# Tuning a nanobody against a phage protein

The starting design was a 125-residue nanobody that sat with its CDR3 loop along a strand of its target, a phage protein from Pseudomonadota. All structures and binding effects described here came from computation, not from measurement.

Target sequence: MSIVRKGVVVTGEYSGWKIVVVGDHDGDTGGYYLYLKKSDTEGFDYWFEHEAELQAQLFDFEVEWIAY

Starting nanobody: EVQLVESGGGLVQAGGSLRLFCAASGFTFRNYNMAWLRQAPGKRREWVAYIRSRGNTNYADSVRDRFTISRDNAKNTVSLQMNSLKPEDTAIYFCAALRRGGTYSMEDVDTYPHWGQGTQVTVSS

Predicted starting complex, target first:
């Protein structure tokens, strides 16, 4: 089962962009996805093999995460 | 060497169906997001559908609910099922690839560094 976290970047160059984190460690593709979305069709599409790499990338963003 | 080879194009009556295939080689397929774009006579190339390496999809509004993009990471193929075809779907259809882990703009043809030669789809009225 994939783990999903969603939020909005609140400072910096990407302020207002949506951020989505999907964990697929035990799934079909493995690893961890980070999507930084300007729109539904435009943005950045990151993939990391390990959670530590994901967390390092996330450190540079200030995110207002959606509750629940 | 990256290669994308499209197939499955042809002539079909309006309301009919076709399935396009794209065979990929020369790269680690599961690390790439794949797309279909098309170019009608006298028009600019336009984005049709996009599928990420993990399998999630996006579609242009003009083809939503009629076209389905899918991929088979074991066979290194991407396909486009086209149903309820209209004469305005007549075009050369191109398979395109973009490595994950970077910027993307699905609708921008310049986002895709790798392209096939295309396959012709003709829908008669």
């Amino acid at each position: 089962m994939s783990i999903v976290r969603k939020g909005v970047v609140v400072t910096g160059e990407y302020s207002g962009w949506k951020i989505v984190v999907v964990g697929d460690h035990d799934g079909d593709t493995g690893g961890y996805y980070l999507y930084l979305k300007k729109s539904d069709t435009e943005g950045f599409d990151y993939w990391f093999e390990h959670e530590a790499e994901l967390q390092a990338q996330l450190f540079d963003f200030e995110v207002e995460w959606i509750a629940y | 060497e990256v290669q994308l080879v499209e197939s499955g194009g042809g002539l079909v009556q309006a309301g009919g169906s076709l399935r396009l295939f794209c065979a990929a080689s020369g790269f680690t397929f599961r690390n790439y997001n794949m797309a279909w774009l098309r170019q009608a006579p006298g028009k600019r190339r336009e984005w049709v559908a996009y599928i990420r390496s993990r399998g999630n999809t996006n579609y242009a509004d003009s083809v939503r609910d009629r076209f389905t993009i899918s991929r088979d990471n074991a066979k290194n193929t991407v396909s486009l099922q086209m149903n309820s075809l209209k004469p305005e779907d007549t075009a050369i259809y191109f398979c395109a690839a973009l490595r994950r882990g970077g910027t993307y703009s699905m609708e921008d043809v310049d986002t895709y560094p790798h392209w096939g030669q295309g396959t012709q789809v003709t829908v008669s009225s």

Residues are numbered sequentially along each chain, not by an antibody scheme. The binder's CDR3 made backbone-to-backbone hydrogen bonds from G101 and G102 to target D45, from Y104 to target G43, and from M106 to target T41. In CDR2, R52 and R54 lay on a patch formed by target V22, Y33 and Y35, while N33 in CDR1 hydrogen-bonded to target D45.

Each mutant was built from and compared with the template, meaning the best design up to that point.

## M106Y

Binder M106, in CDR3, rested against target T41 and shared a backbone hydrogen bond with it. The predicted effect of a tyrosine here was unfavorable. The mutant could not be placed reliably on the target, so its contacts are unknown. A rigid ring may fit less easily beside this loop than flexible methionine.

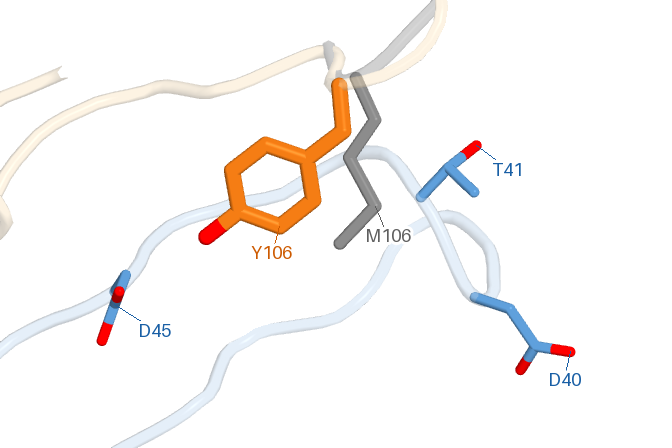
M106Y near target D40, T41 and D45, with the old side chain in gray, the new one in orange and target residues in blue. Throughout, dashed lines are the polar contacts of just the one model drawn; a bond that most other predictions lack is treated as absent in the text.

## S105E

This mutation put glutamate in place of CDR3's S105, which touched target E42. Computed against the template, the outcome was negative for binding. No trustworthy pose emerged, though repulsion between the new acid and target E42 is a plausible cause.

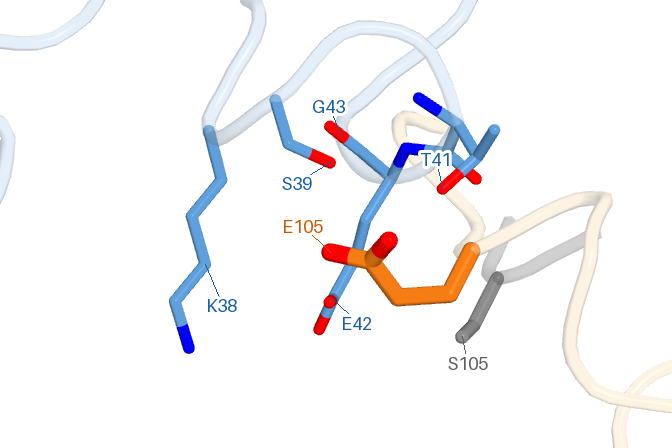
S105E laid onto the template's pose, beside target K38, T41 and E42.

## Y104H

Binder Y104 stretched along the target from T41 to D45, at the center of the CDR3 contact. Histidine in its place was modelled as unfavorable for binding. The complex was too uncertain to read, but a smaller, more polar ring would probably cover less of the strand.

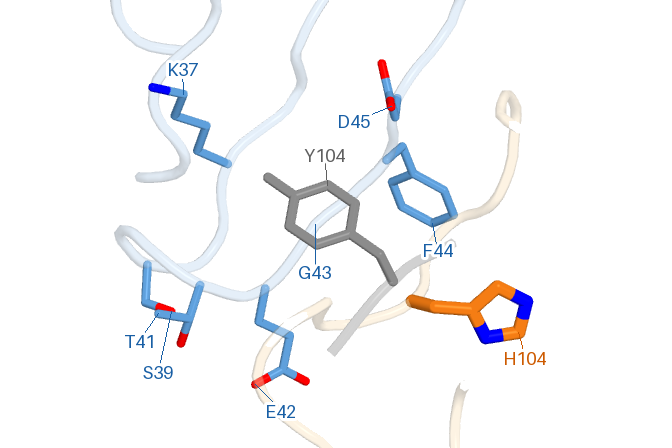
Y104H overlaid on the template's pose, with target K37 and T41 through D45.

## R52F

In CDR2, R52 leaned on target Y35 and formed a salt bridge with target D45. With phenylalanine in place, the binder was predicted to outbind the template by a wide margin.

F52 packed against both Y35 and D45 of the target. Elsewhere, binder G101 gained a further hydrogen bond to target D45, S105 bonded to target E42, and E107 met target T41. An aromatic ring likely suited the neighboring tyrosine well enough to outweigh the lost salt bridge, and may have helped CDR3 settle. The R52F mutant became the template.

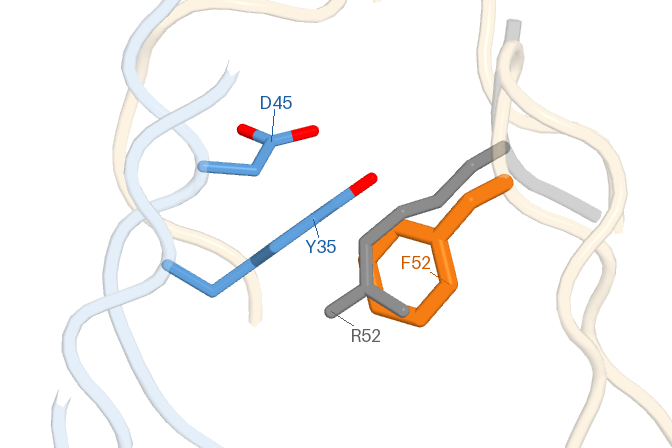
R52F with target Y35 and D45.

## S105K

Binder S105, now hydrogen-bonded to target E42, was changed to lysine. In the prediction, the mutant roughly tied with the template. K105 still touched target E42 but lost the hydrogen bond, so charge attraction may simply have replaced what serine offered. That would also fit the poorer result with glutamate. Serine stayed.

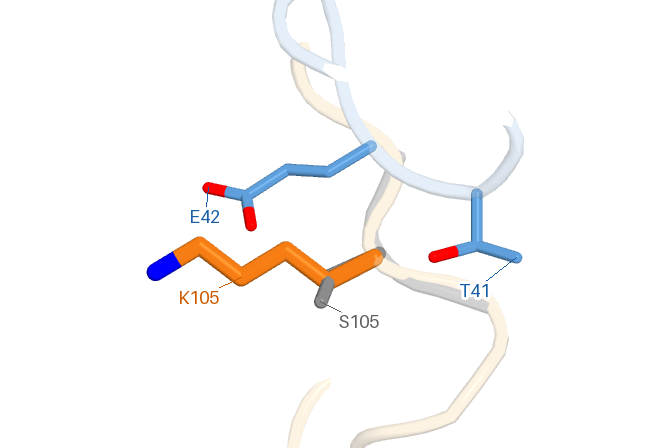
S105K beside target T41 and E42.

## F52W

Tryptophan enlarged the ring at binder position 52, where phenylalanine lay against target Y35 and D45. This mutant was expected to bind less avidly than the template. W52 kept the same partners, but binder E107 lost touch with target T41. The extra bulk may have shifted how the nanobody sat.

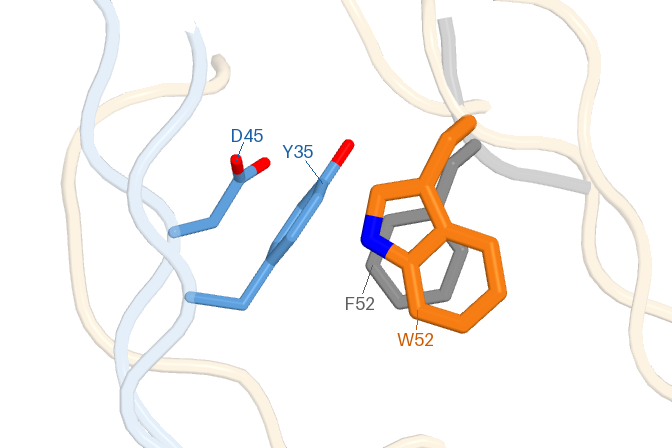
F52W next to target Y35 and D45.

## G101Q

CDR3's G101 held target D45 through backbone hydrogen bonds alone. Changing it to glutamine had essentially no computed effect on binding.

Q101 kept those bonds, reached target Y46 and W47, and bonded to the latter's backbone. Binder framework residue N73 also gained a hydrogen bond to target D28. The added contacts brought no net benefit, perhaps because giving up glycine's backbone freedom carried a cost. The template kept glycine.

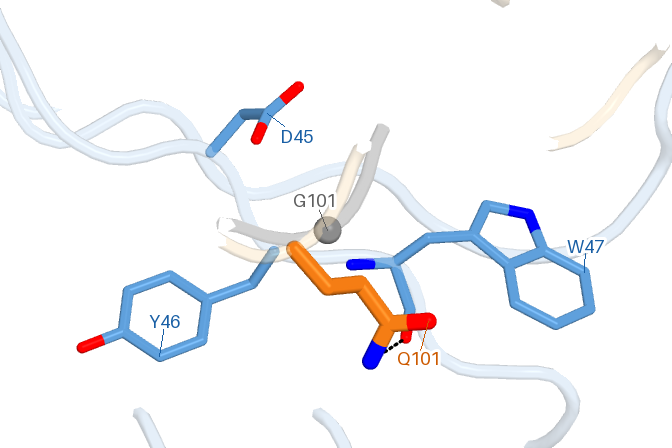
G101Q with target D45, Y46 and W47.

## N33Y

The binder's N33, the CDR1 residue hydrogen-bonded to target D45, became tyrosine. Against the template, the computed outcome was strongly negative for binding. There was no dependable structure to inspect. Binder F52 and CDR3 already converged on target D45, so a large ring probably had little room and could not reproduce asparagine's bond.

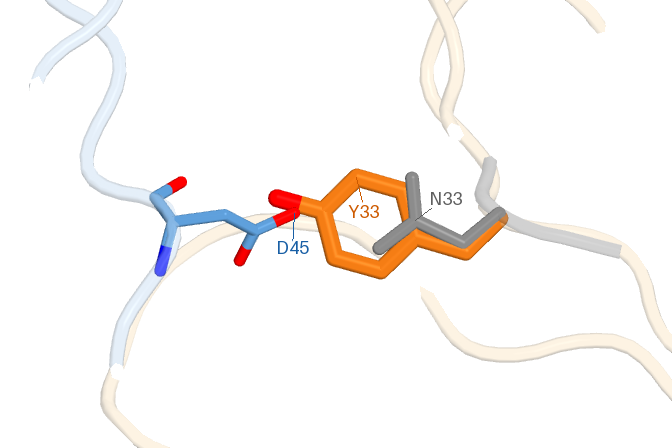
Binder N33Y placed on the template's pose, near target D45.

## Y104K

Lysine replaced binder Y104, which covered the target from T41 to D45. The prediction for this pairing was highly unfavorable, and the binding geometry was left unresolved. Although target E42 and D45 are acidic, a positive charge apparently could not substitute for the broad face of a ring.

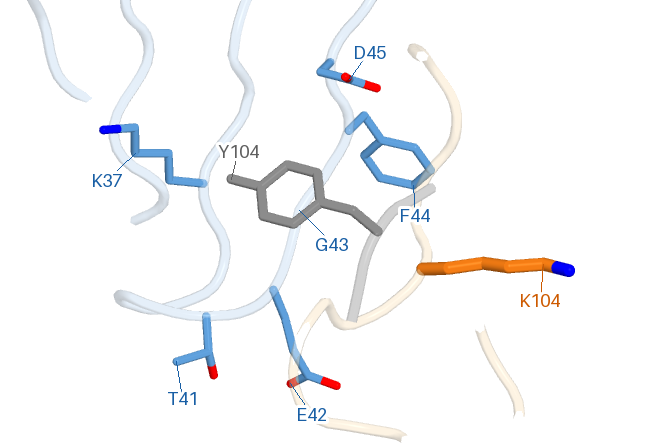
Y104K superimposed on the template's pose, with target K37 and T41 through D45.

## R54K

In the template, CDR2's R54 lay against target V22 and Y33. With lysine there, the binder was predicted to match the template. K54 touched the same residues, and the bond from binder N73 to target D28 appeared. Trading one long, positive side chain for another probably changed little on this patch, and the mutation was not kept.

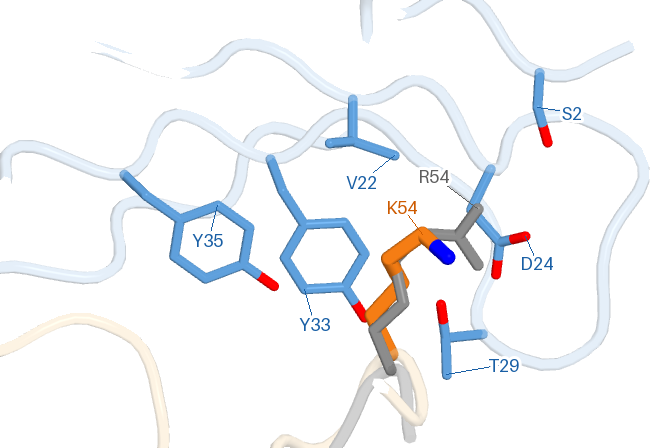
R54K among target V22, D24, Y33 and Y35.

## Y104E

Binder Y104, lying along the target strand and backbone-bonded to target G43, was changed to glutamate. The mutant lost heavily to the template on predicted binding. Its position on the target was uncertain, but it likely suffered both from losing the ring and from bringing a negative charge near target E42 and D45.

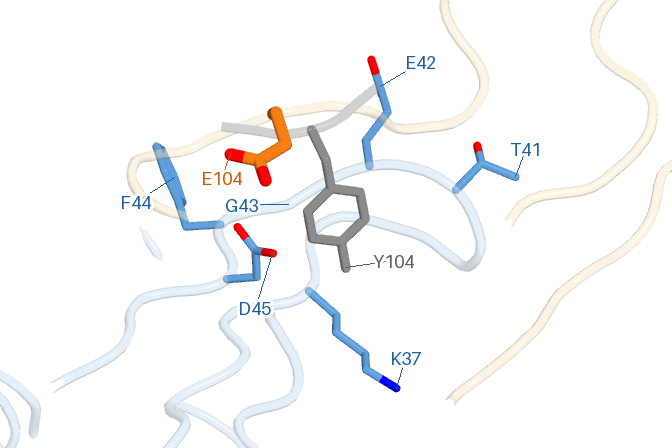
Y104E laid onto the template's pose, with target K37 and T41 through D45.

## R54L

Leucine took the place of binder R54, removing the charge that sat over target V22 and Y33. This mutant was expected to bind more avidly than the template.

L54 retained those partners and added target D24 and Y35. A compact hydrophobic side chain probably fitted the valine and tyrosines better than arginine or lysine did. Binder N73 also bonded to target D28, though that bond had appeared in mutants that merely tied. R54L was carried forward alongside R52F.

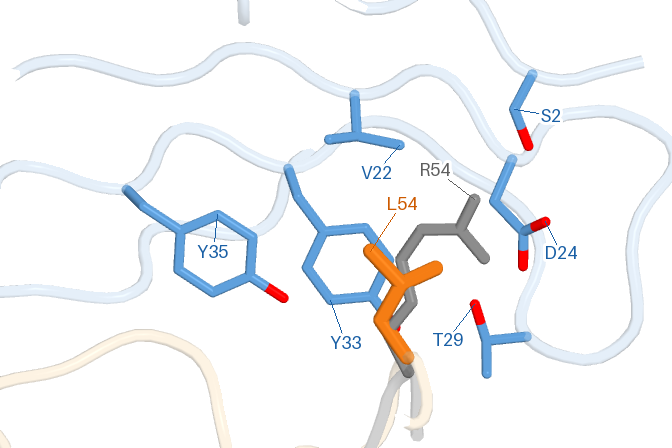
R54L among target V22, D24, Y33 and Y35.

## Y104W

Binder Y104, still spanning target T41 to D45, was swapped for tryptophan. The modelled effect on binding was unfavorable.

W104 kept the backbone bond to target G43 and reached target K37, but no longer touched D45. That target aspartate also lost its bond to binder N33 and its backbone pairing with binder G101, while binder T103 came away from target F44. The larger ring seems to have pushed its neighbors out of position.

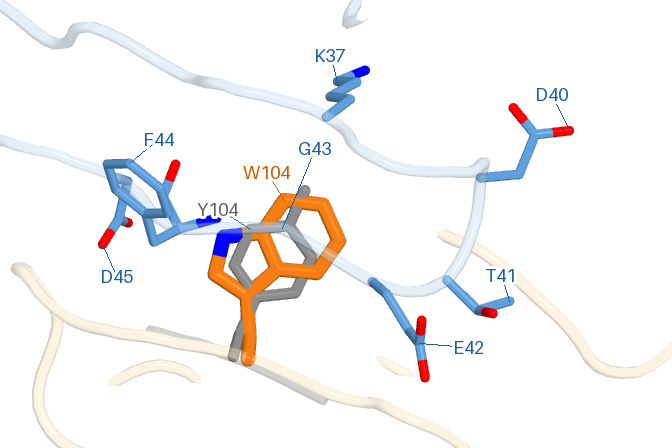
Y104W with target K37 and D40 through D45.

## Y104T

Threonine kept a hydroxyl at binder position 104 but removed the ring of the tyrosine that lay along target T41 to D45. Computed against the template, the result was sharply negative for binding. No reliable complex was obtained. A short, branched side chain presumably could not span the surface that tyrosine covered.

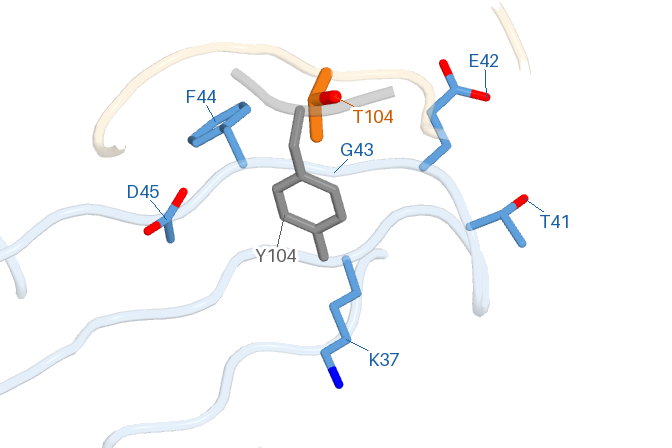
Y104T beside target K37 and T41 through D45.

## T103Y

CDR3's T103, which touched target F44, became tyrosine. For binding to the target, the prediction was favorable.

Y103 packed against target F44 and E42 and hydrogen-bonded to the glutamate, while binder S105 gave up its own bond to that residue. Tyrosine likely helped by offering a ring to the phenylalanine and a hydroxyl to the acid at once. T103Y joined the template.

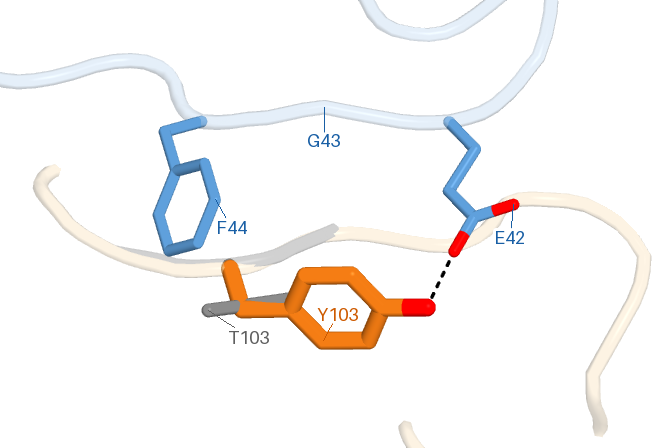
T103Y with target E42, G43 and F44.

## G101A

Alanine added a methyl group to binder G101, whose backbone bonded to target D45. With it in place, the binder was predicted to underperform the template. A101 made the same bonds, so the contacts do not explain the drop. One possibility is that a side chain strains this part of the loop, a cost that glutamine repaid with new contacts and alanine did not.

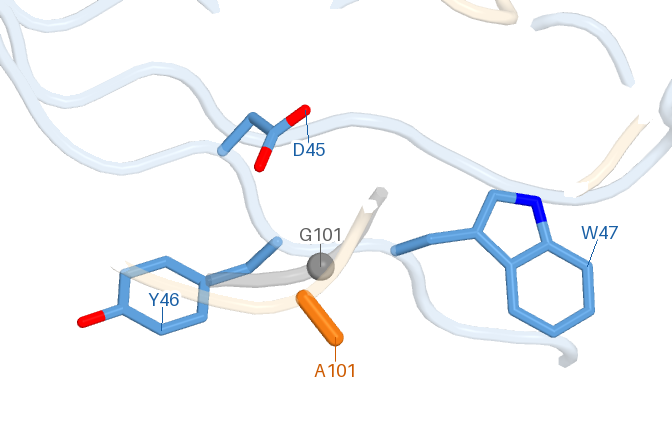
G101A near target D45, Y46 and W47.

## R52F+R54L+T103Y

The best design of the series carried R52F+R54L+T103Y. Its predicted binding was far better than that of the starting nanobody, and its interface was modelled with confidence.

Final sequence: EVQLVESGGGLVQAGGSLRLFCAASGFTFRNYNMAWLRQAPGKRREWVAYIFSLGNTNYADSVRDRFTISRDNAKNTVSLQMNSLKPEDTAIYFCAALRRGGYYSMEDVDTYPHWGQGTQVTVSS

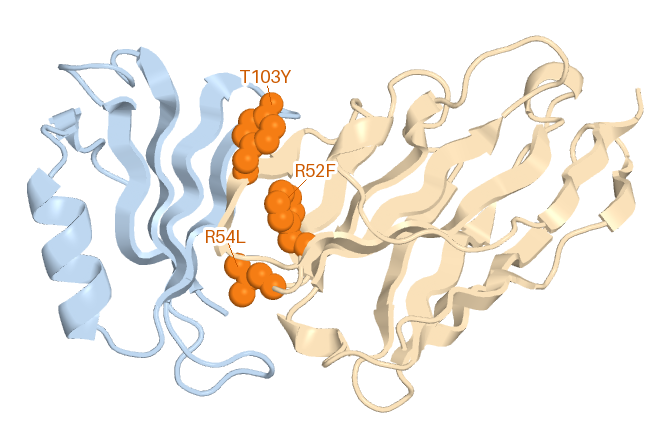
The whole final complex, with the target in pale blue, the binder in pale orange and the side chains of R52F+R54L+T103Y as orange spheres.

## What this target wants from a binder

The predictions favored a CDR3 that pairs its backbone with the target from T41 to D45, using binder positions 101, 102, 104 and 106. Tyrosine at 104 was central: histidine and tryptophan fared worse, and lysine, glutamate and threonine far worse. Beside it, position 103 did better with a tyrosine able to reach both target F44 and E42.

Over the target's V22, Y33 and Y35 patch, the predictions preferred hydrophobic CDR2 side chains to positively charged ones, with phenylalanine at binder position 52 and leucine at 54. Size still mattered, since tryptophan at 52 lost ground.

Elsewhere on the binder, they favored keeping asparagine at 33 for its bond to target D45, methionine at 106, glycine at 101 and serine at 105, though glutamine at 101 and lysine at 105 were tolerated. The changes to avoid were tyrosine at 33 or 106, alanine at 101, and acidic side chains at 104 or 105, close to the target's own E42.